Binding an ArsR family regulator with an antibody Fv

How can an antibody grip a surface that mixes greasy side chains with charges of both signs? On this ArsR family transcriptional regulator from Pseudomonadota, the site spans helices and loops, and any polar group buried there needs a partner to replace the water it loses.

The target sequence: MTYSESVAADRRLLILRALRESHEYTAAARLLRVFLGSFGRPVSADLVESELAWLAEQGLVTIRAGGETIATLTPRGADAANGLTRVPGVRRPEPGE

The starting Fv: VH: QVQLQESGPGLVKPSETLSLTCTVSGFPVRNGFWHWVRQAPGKGLEWLGVIMNGRRTQYNTPFTSRLTISVDTSKNQFSLKLSSVTAADTAVYYCAREEDESLQHWGQGTLVTVSS VL: EIVLTQSPDFQSVTPKEKVTITCRASQSVGKHLHWYQQKPDQSPKLLIKHASTLESGIPSRFSGSGSGTDFTLTINSLEAEDAATYYCQQGHDFPPTFGQGTKLEIK

Modelled complex:
Amino acid sequence: MTYSESVAADRRLLILRALRESHEYTAAARLLRVFLGSFGRPVSADLVESELAWLAEQGLVTIRAGGETIATLTPRGADAANGLTRVPGVRRPEPGE
Amino acid sequence: QVQLQESGPGLVKPSETLSLTCTVSGFPVRNGFWHWVRQAPGKGLEWLGVIMNGRRTQYNTPFTSRLTISVDTSKNQFSLKLSSVTAADTAVYYCAREEDESLQHWGQGTLVTVSS
Amino acid sequence: EIVLTQSPDFQSVTPKEKVTITCRASQSVGKHLHWYQQKPDQSPKLLIKHASTLESGIPSRFSGSGSGTDFTLTINSLEAEDAATYYCQQGHDFPPTFGQGTKLEIK
Repeated sequence: MTYSESVAADRRLLILRALRESHEYTAAARLLRVFLGSFGRPVSADLVESELAWLAEQGLVTIRAGGETIATLTPRGADAANGLTRVPGVRRPEPGE
Repeated sequence: QVQLQESGPGLVKPSETLSLTCTVSGFPVRNGFWHWVRQAPGKGLEWLGVIMNGRRTQYNTPFTSRLTISVDTSKNQFSLKLSSVTAADTAVYYCAREEDESLQHWGQGTLVTVSS
Repeated sequence: EIVLTQSPDFQSVTPKEKVTITCRASQSVGKHLHWYQQKPDQSPKLLIKHASTLESGIPSRFSGSGSGTDFTLTINSLEAEDAATYYCQQGHDFPPTFGQGTKLEIK
């Protein structure tokens, strides 16, 4: 795993964790961007959209399009966030995460 | 705004342990990616290691047996320990904060001299 | 590990001239290449991230280009304050590495 892949893998886990803690496991891309910034990973809106598309391709979230992108965590996405399944490209959570 | 400041002894004897602390303000150290980089006098920059999310560390290969990076969340600090130092470890040591692969915030640097 | 080789090591230039500094990677790093400026007795300062994105607050006379193995930092119309050493850094492969530096002096 390259360093840049490690940085992306960390960001993807944070997105899944944010969704796990969200009402109905659902959040807008704009809110997910705010969460990433508060955890020290400020990124562009375009990068968040790209990450959500990637996560959807892996079956970890579902996306509802419209004026604003809305993401919902899938059961497989919850398993990845909890460390119950291993998904290449998503960082494994540490104990206490 | 995030600020970093290195502190520690400026002189360390050969074979002893170099110990530095980086004090962080404006952001919690338990979040983010926190780096140590050094620069020998008149030389280029050398990456030492990173502590990620207050827990996971990765070290540059030559330092894996000698280097420890750790955090103290109660003081909002992260630290460097480099054991068994020699004159080759004389350098200015910087702490830095990563934002998406690049090092956006740097401390002022502190010179550590390894000498008898 | 990925070796970054900068050219030139040293350059003395006249104010208001255009300066080009190159960075060559021993393996492809995509666009995961960043540029820093370091003035004497100061910490490095990020100028350009991801090959071509100018960091906030950096003058527009600085620009970056390239991908893969060959990268360029360009300074159009040099100012006296640009006298410094410039470093490239790759964030693609582990460990992150820096180029050896390019020192610019202004006449």

All structures and binding outcomes here are computed predictions, not measurements. Residues are numbered sequentially along each chain, and each design is built on the running best and compared with it.

1. Should heavy-chain Asn31Leu/Glu98Trp go into the affinity-maturation round? No; the pair is predicted to undermine binding. Beforehand, Asn31 rests against target Phe39, while Glu98 touches and hydrogen-bonds to target Tyr3. The variant cannot be placed reliably. Bulky tryptophan may disrupt the fit around Tyr3, but either mutation could be responsible.

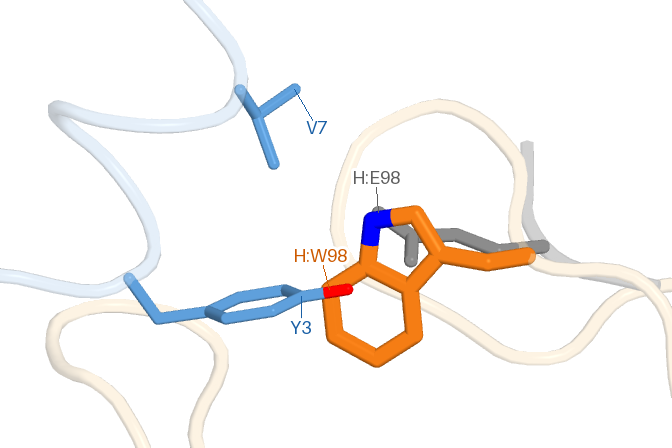
Heavy-chain Glu98Trp is overlaid on the earlier pose, with the old side chain gray, the new one orange, and target Tyr3 and Val7 blue. Here and below, any dashes link polar atoms that lie close in one sampled model; the text goes by what most predictions agree on, which may be fewer bonds.

2. Does heavy-chain Asn53Trp/Glu101Asp make the antibody a weaker binder? Yes, weaker in the prediction. Asn53 hydrogen-bonds to target Asp10 and Arg41, and Glu101 lies against target Ser4 and Val7. No dependable complex emerges after the change. Tryptophan cannot reproduce the amide's bonding and aspartate has less reach, though their effects cannot be separated here.

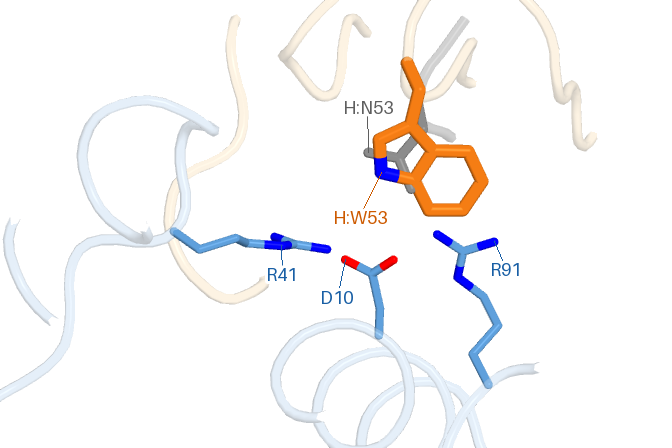
Heavy-chain Asn53Trp is shown with target Asp10, Arg41 and Arg91.

3. How does heavy-chain Asn53Ile alter the interaction with the target? The predicted interaction is diminished, and the binding geometry becomes uncertain. Asparagine both donates and accepts hydrogen bonds, which suits target Asp10 and Arg41. Isoleucine's side chain is similar in size but does neither, suggesting that polarity matters here.

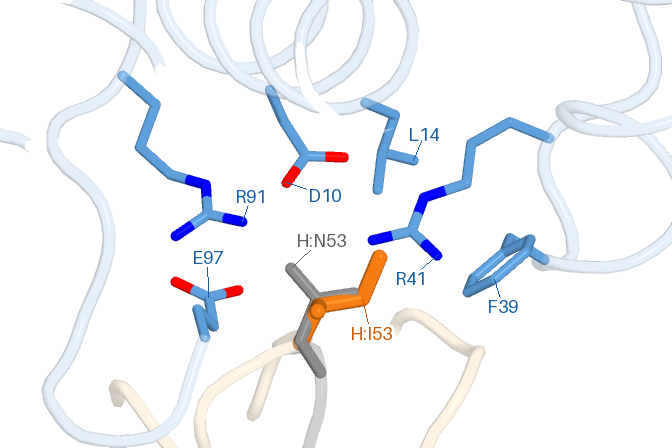
Heavy-chain Asn53Ile is overlaid on the earlier pose near target Asp10, Phe39 and Arg41.

4. Should light-chain Pro96Leu be carried forward? Yes; it is predicted to boost binding greatly, and this design becomes the running best. Both residues touch target Tyr3 from CDR-L3, but heavy-chain His35 now gains a hydrogen bond to that tyrosine. Leucine's longer, flexible side chain may seat the ring better between the two chains.

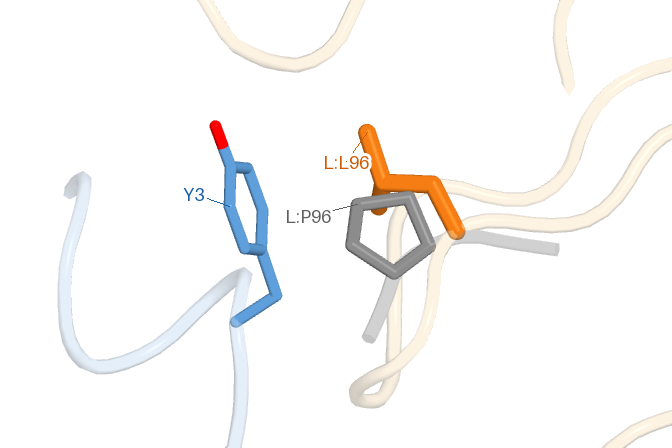
Light-chain Pro96Leu is shown beside target Tyr3.

5. Does light-chain His92Tyr/Phe94Ala make a weaker binder? No, a stronger one is predicted, and both mutations join the running best. Position 92 keeps its backbone-to-backbone bonds with target Tyr3 and Ser4, trading its other Ser4 bonds for packing and a backbone hydrogen bond to target Thr2. Light-chain Asp93 also meets Thr2, while position 94 only grazes Tyr3 before and after. Better coverage of Thr2 may explain the pair's gain.

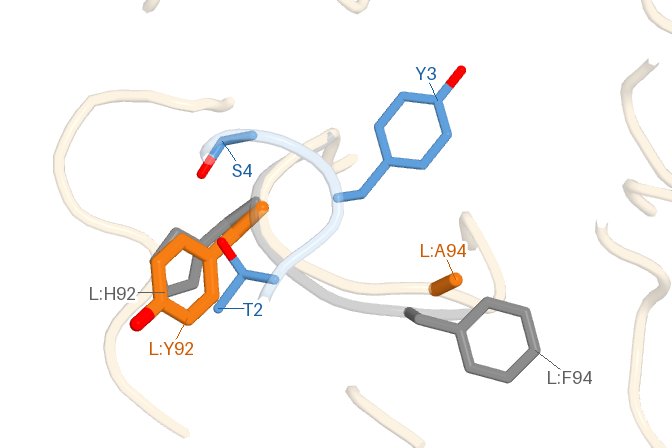
Light-chain His92Tyr/Phe94Ala is shown with target Thr2, Tyr3 and Ser4.

6. What does light-chain Asp93Lys do to the interaction? It leaves predicted binding about the same, so the running best keeps aspartate. Either residue leans on target Thr2, suggesting that this contact tolerates either charge. Elsewhere, a salt bridge from heavy-chain Arg56 to target Glu94 disappears without evident cost.

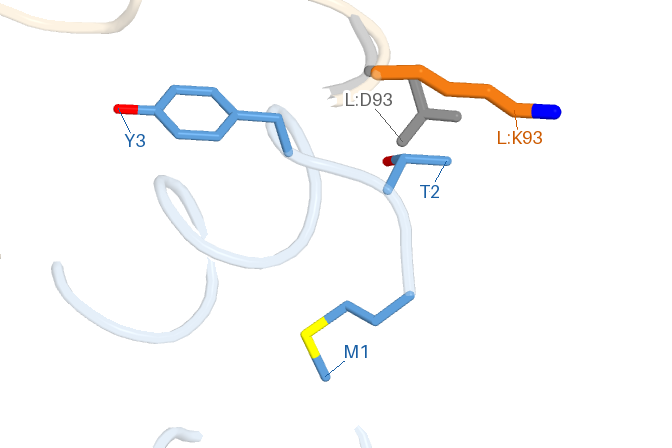
Light-chain Asp93Lys appears with target Met1, Thr2 and Tyr3.

7. Does heavy-chain Glu98Pro belong in the maturation round? No; it is expected to undermine binding. This CDR-H3 position loses its hydrogen bond to target Tyr3, and proline merely brushes Tyr3 and target Gly40. Heavy-chain Phe33 and His35 gain packing against the tyrosine, apparently too little to compensate. Proline may also constrain the loop unfavorably.

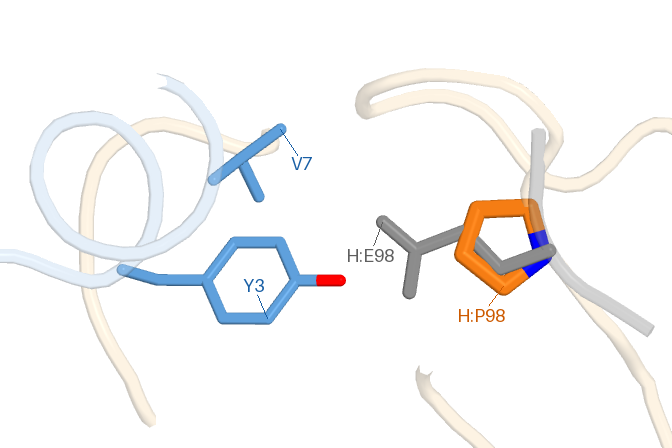
Heavy-chain Glu98Pro appears with target Tyr3 and Val7.

8. Does heavy-chain Glu101His weaken binding? Yes, according to the prediction. Glutamate touches target Ser4, whereas histidine meets target Val7 and hydrogen-bonds to target Arg11. Neighboring heavy-chain Asp100, however, loses its salt bridge to Arg11, so the new bond may displace a more valuable one.

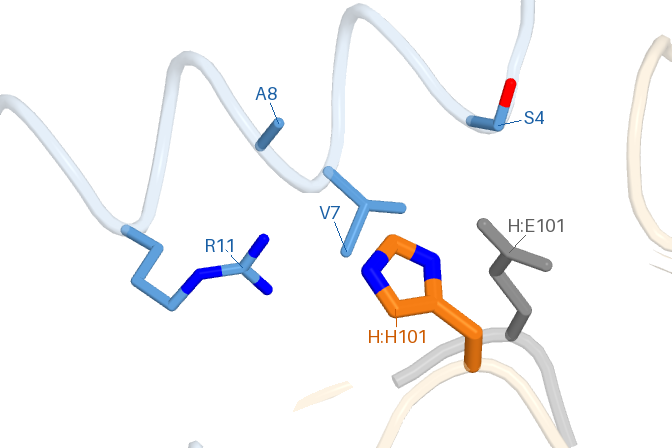
Heavy-chain Glu101His is shown with target Ser4, Val7, Ala8 and Arg11.

9. How does heavy-chain Phe27Asn/Glu101Leu alter the interaction? The predicted interaction is enhanced, and both mutations enter the running best. Where Glu101 touches only target Ser4, leucine covers target Tyr3, Ser4 and Val7. In CDR-H1, position 27 gives up target Phe39 and Gly40 and scarcely reaches Gly37. Heavy-chain Arg97 and Asp100 gain contacts with target Pro42 and Val43, respectively, while light-chain Tyr92 loses its backbone bond to Tyr3. Leucine plausibly suits this partly nonpolar helix face, but neither mutation is tested alone.

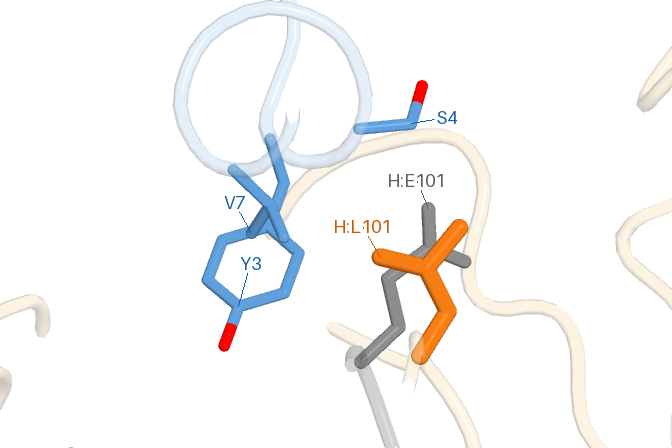
Heavy-chain Glu101Leu is shown with target Tyr3, Ser4 and Val7.

10. Should light-chain Gly91Ile go into the maturation round? No; modelled binding suffers. Glycine hardly contacts target Tyr3 and Ser4, whereas isoleucine presses against Tyr3. Despite new hydrogen bonds elsewhere, heavy-chain Asp100 loses its salt bridge to target Arg11, and light-chain Ala94 loses its contact with Tyr3. The added bulk may shift the interface.

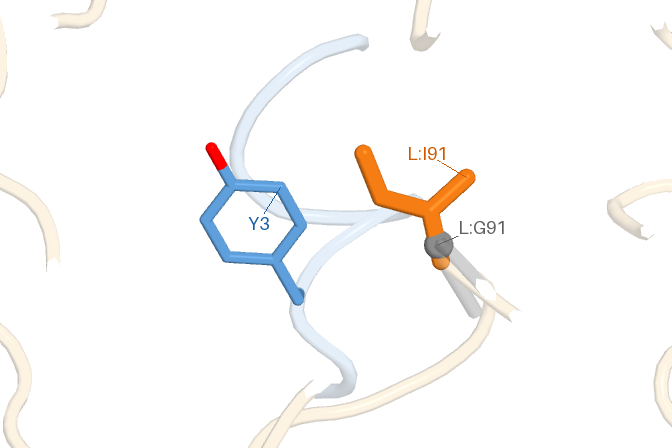
Light-chain Gly91Ile appears beside target Tyr3.

11. Does heavy-chain Arg56Ser make a weaker binder? No, predicted binding is essentially unchanged, and the running best stands. Arginine in CDR-H2 forms a salt bridge with target Glu94, while serine makes no lasting contact. Charge pairs exposed to water often contribute little, which may be the case here.

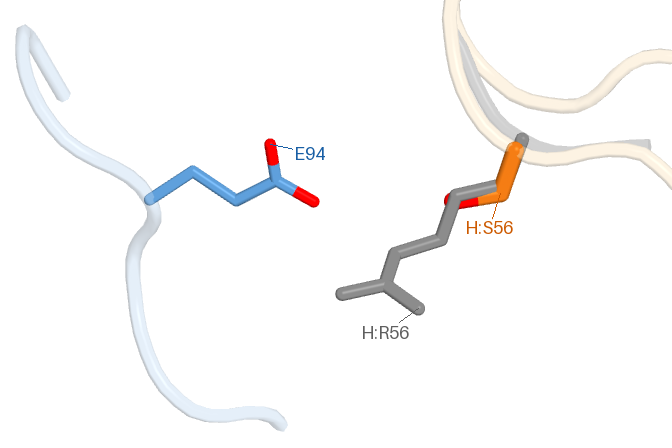
Heavy-chain Arg56Ser is shown with target Glu94.

12. How does heavy-chain Asp100Arg/light-chain Asp93Ser affect the interaction? The computed interaction is greatly diminished. Asp100 pairs with target Arg11 and touches target Val43, while Asp93 contacts target Thr2 and hydrogen-bonds to the backbone of target Tyr3. The variant has no trustworthy placement. Repulsion between the new arginine and Arg11 is a likely cause, though serine may contribute.

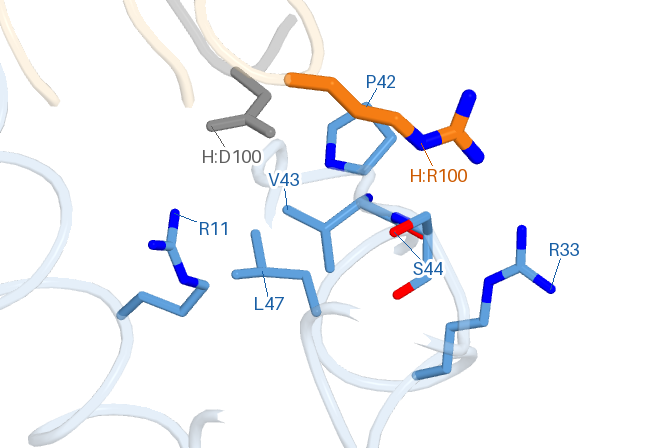
Heavy-chain Asp100Arg is overlaid on the earlier pose near target Arg11, Pro42 and Val43.

13. Should heavy-chain Phe33Ser/light-chain Ala94Thr be carried forward? No; the pair is predicted to impair binding. Phe33 covers target Val7 and Asp10, but serine only skims target Tyr3. Position 94 keeps touching Tyr3, yet light-chain Leu96 loses that contact, and heavy-chain Asn53 loses its bond to Asp10. The phenyl ring may support the surrounding contacts, although threonine's share is unknown.

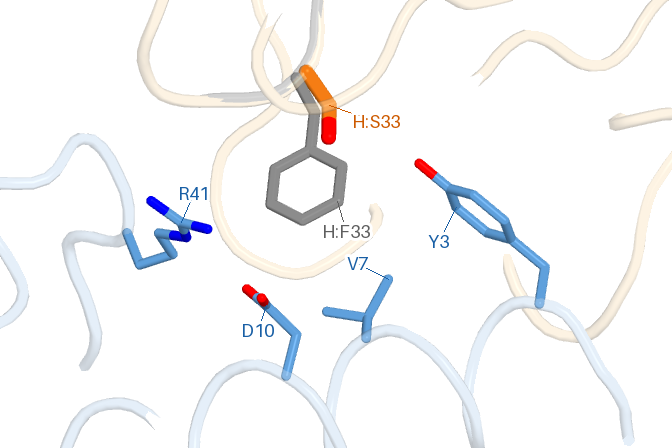
Heavy-chain Phe33Ser appears with target Tyr3, Val7, Asp10 and Arg41.

14. Does heavy-chain Asn53Lys make the antibody a weaker binder? Yes, a weaker one is predicted. Lysine replaces the hydrogen bonds to target Asp10 and Arg41 with packing on both and a salt bridge to Asp10. It also brings positive charge close to target Arg41 and Arg91, and that repulsion probably outweighs the attraction.

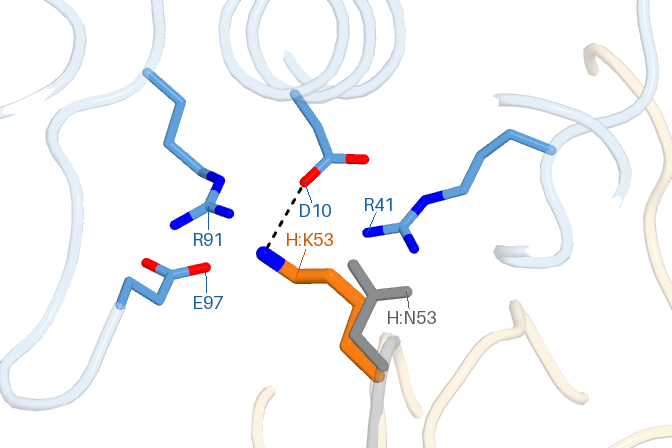
Heavy-chain Asn53Lys is shown with target Asp10, Arg41, Arg91 and Glu97.

15. What does heavy-chain Arg56Leu/light-chain Asp93Thr do to the interaction? It sharply diminishes predicted binding. Arg56 pairs with target Glu94 and Asp93 engages target Thr2 and Tyr3, but their replacements cannot be located with confidence. Since each position tolerates a different mutation alone, the contacts do not explain so large a loss.

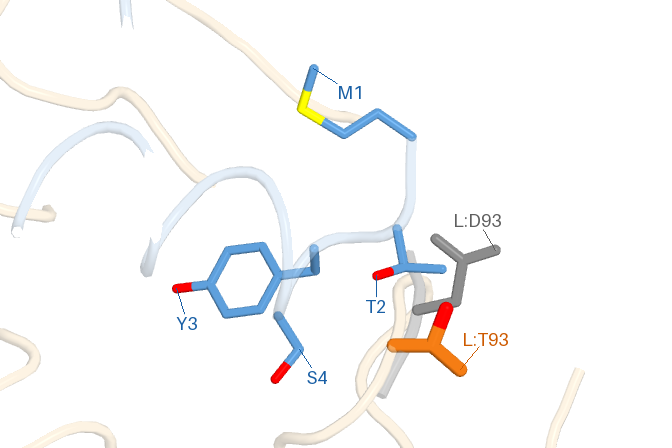
Light-chain Asp93Thr appears with target Met1, Thr2, Tyr3 and Ser4.

16. Should light-chain Leu96Pro go into the maturation round? No; it is predicted to undermine binding severely. Leucine sits against target Tyr3, and restoring proline leaves no reliable complex. This mirrors design 4 and suggests that the later mutations cannot make up for losing leucine.

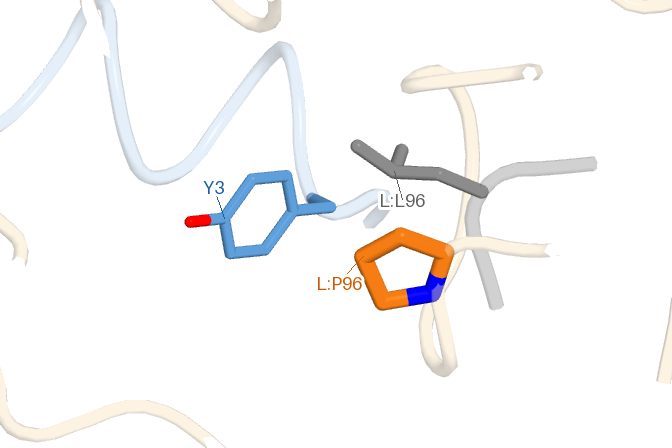
Light-chain Leu96Pro is shown beside target Tyr3.

Design 9 ranks best overall, with far better predicted binding than the start and a confidently modelled interface. It carries heavy-chain Phe27Asn/Glu101Leu and light-chain His92Tyr/Phe94Ala/Pro96Leu.

Its sequence: VH: QVQLQESGPGLVKPSETLSLTCTVSGNPVRNGFWHWVRQAPGKGLEWLGVIMNGRRTQYNTPFTSRLTISVDTSKNQFSLKLSSVTAADTAVYYCAREEDLSLQHWGQGTLVTVSS VL: EIVLTQSPDFQSVTPKEKVTITCRASQSVGKHLHWYQQKPDQSPKLLIKHASTLESGIPSRFSGSGSGTDFTLTINSLEAEDAATYYCQQGYDAPLTFGQGTKLEIK

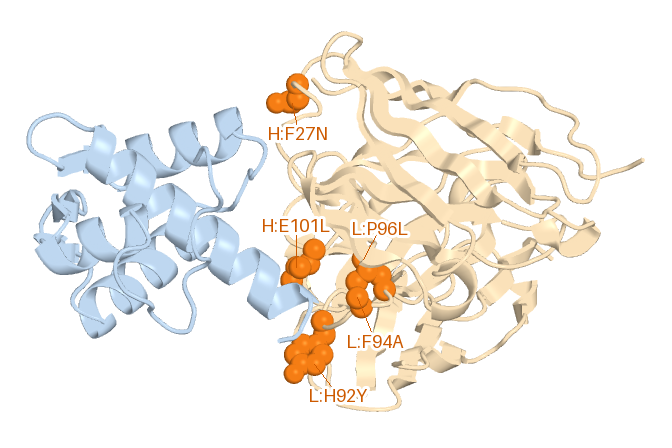
The whole final complex shows the target in pale blue and the binder in pale orange, with side chains that differ from the start as orange spheres.

So what does this target want from a binder? The predictions favor enclosing target Tyr3, with leucine at light-chain 96 for packing and glutamate at heavy-chain 98 for a hydrogen bond. They also favor a small, neutral amide at heavy-chain 53 to serve both target Asp10 and Arg41. Less directly, paired mutations support an aromatic ring at heavy-chain 33, an acid at heavy-chain 100 facing target Arg11, leucine at heavy-chain 101 along the helix, and tyrosine at light-chain 92 beside target Thr2.

The predictions disfavor proline at light-chain 96 or heavy-chain 98, bulk at light-chain 91, histidine at heavy-chain 101, and greasy or positive side chains at heavy-chain 53. Heavy-chain 56 and light-chain 93 allow some changes, but not every combination. Here, added contacts seem to help only when the polar partners of target Tyr3, Asp10, Arg11 and Arg41 at heavy-chain 53, 98 and 100 stay engaged.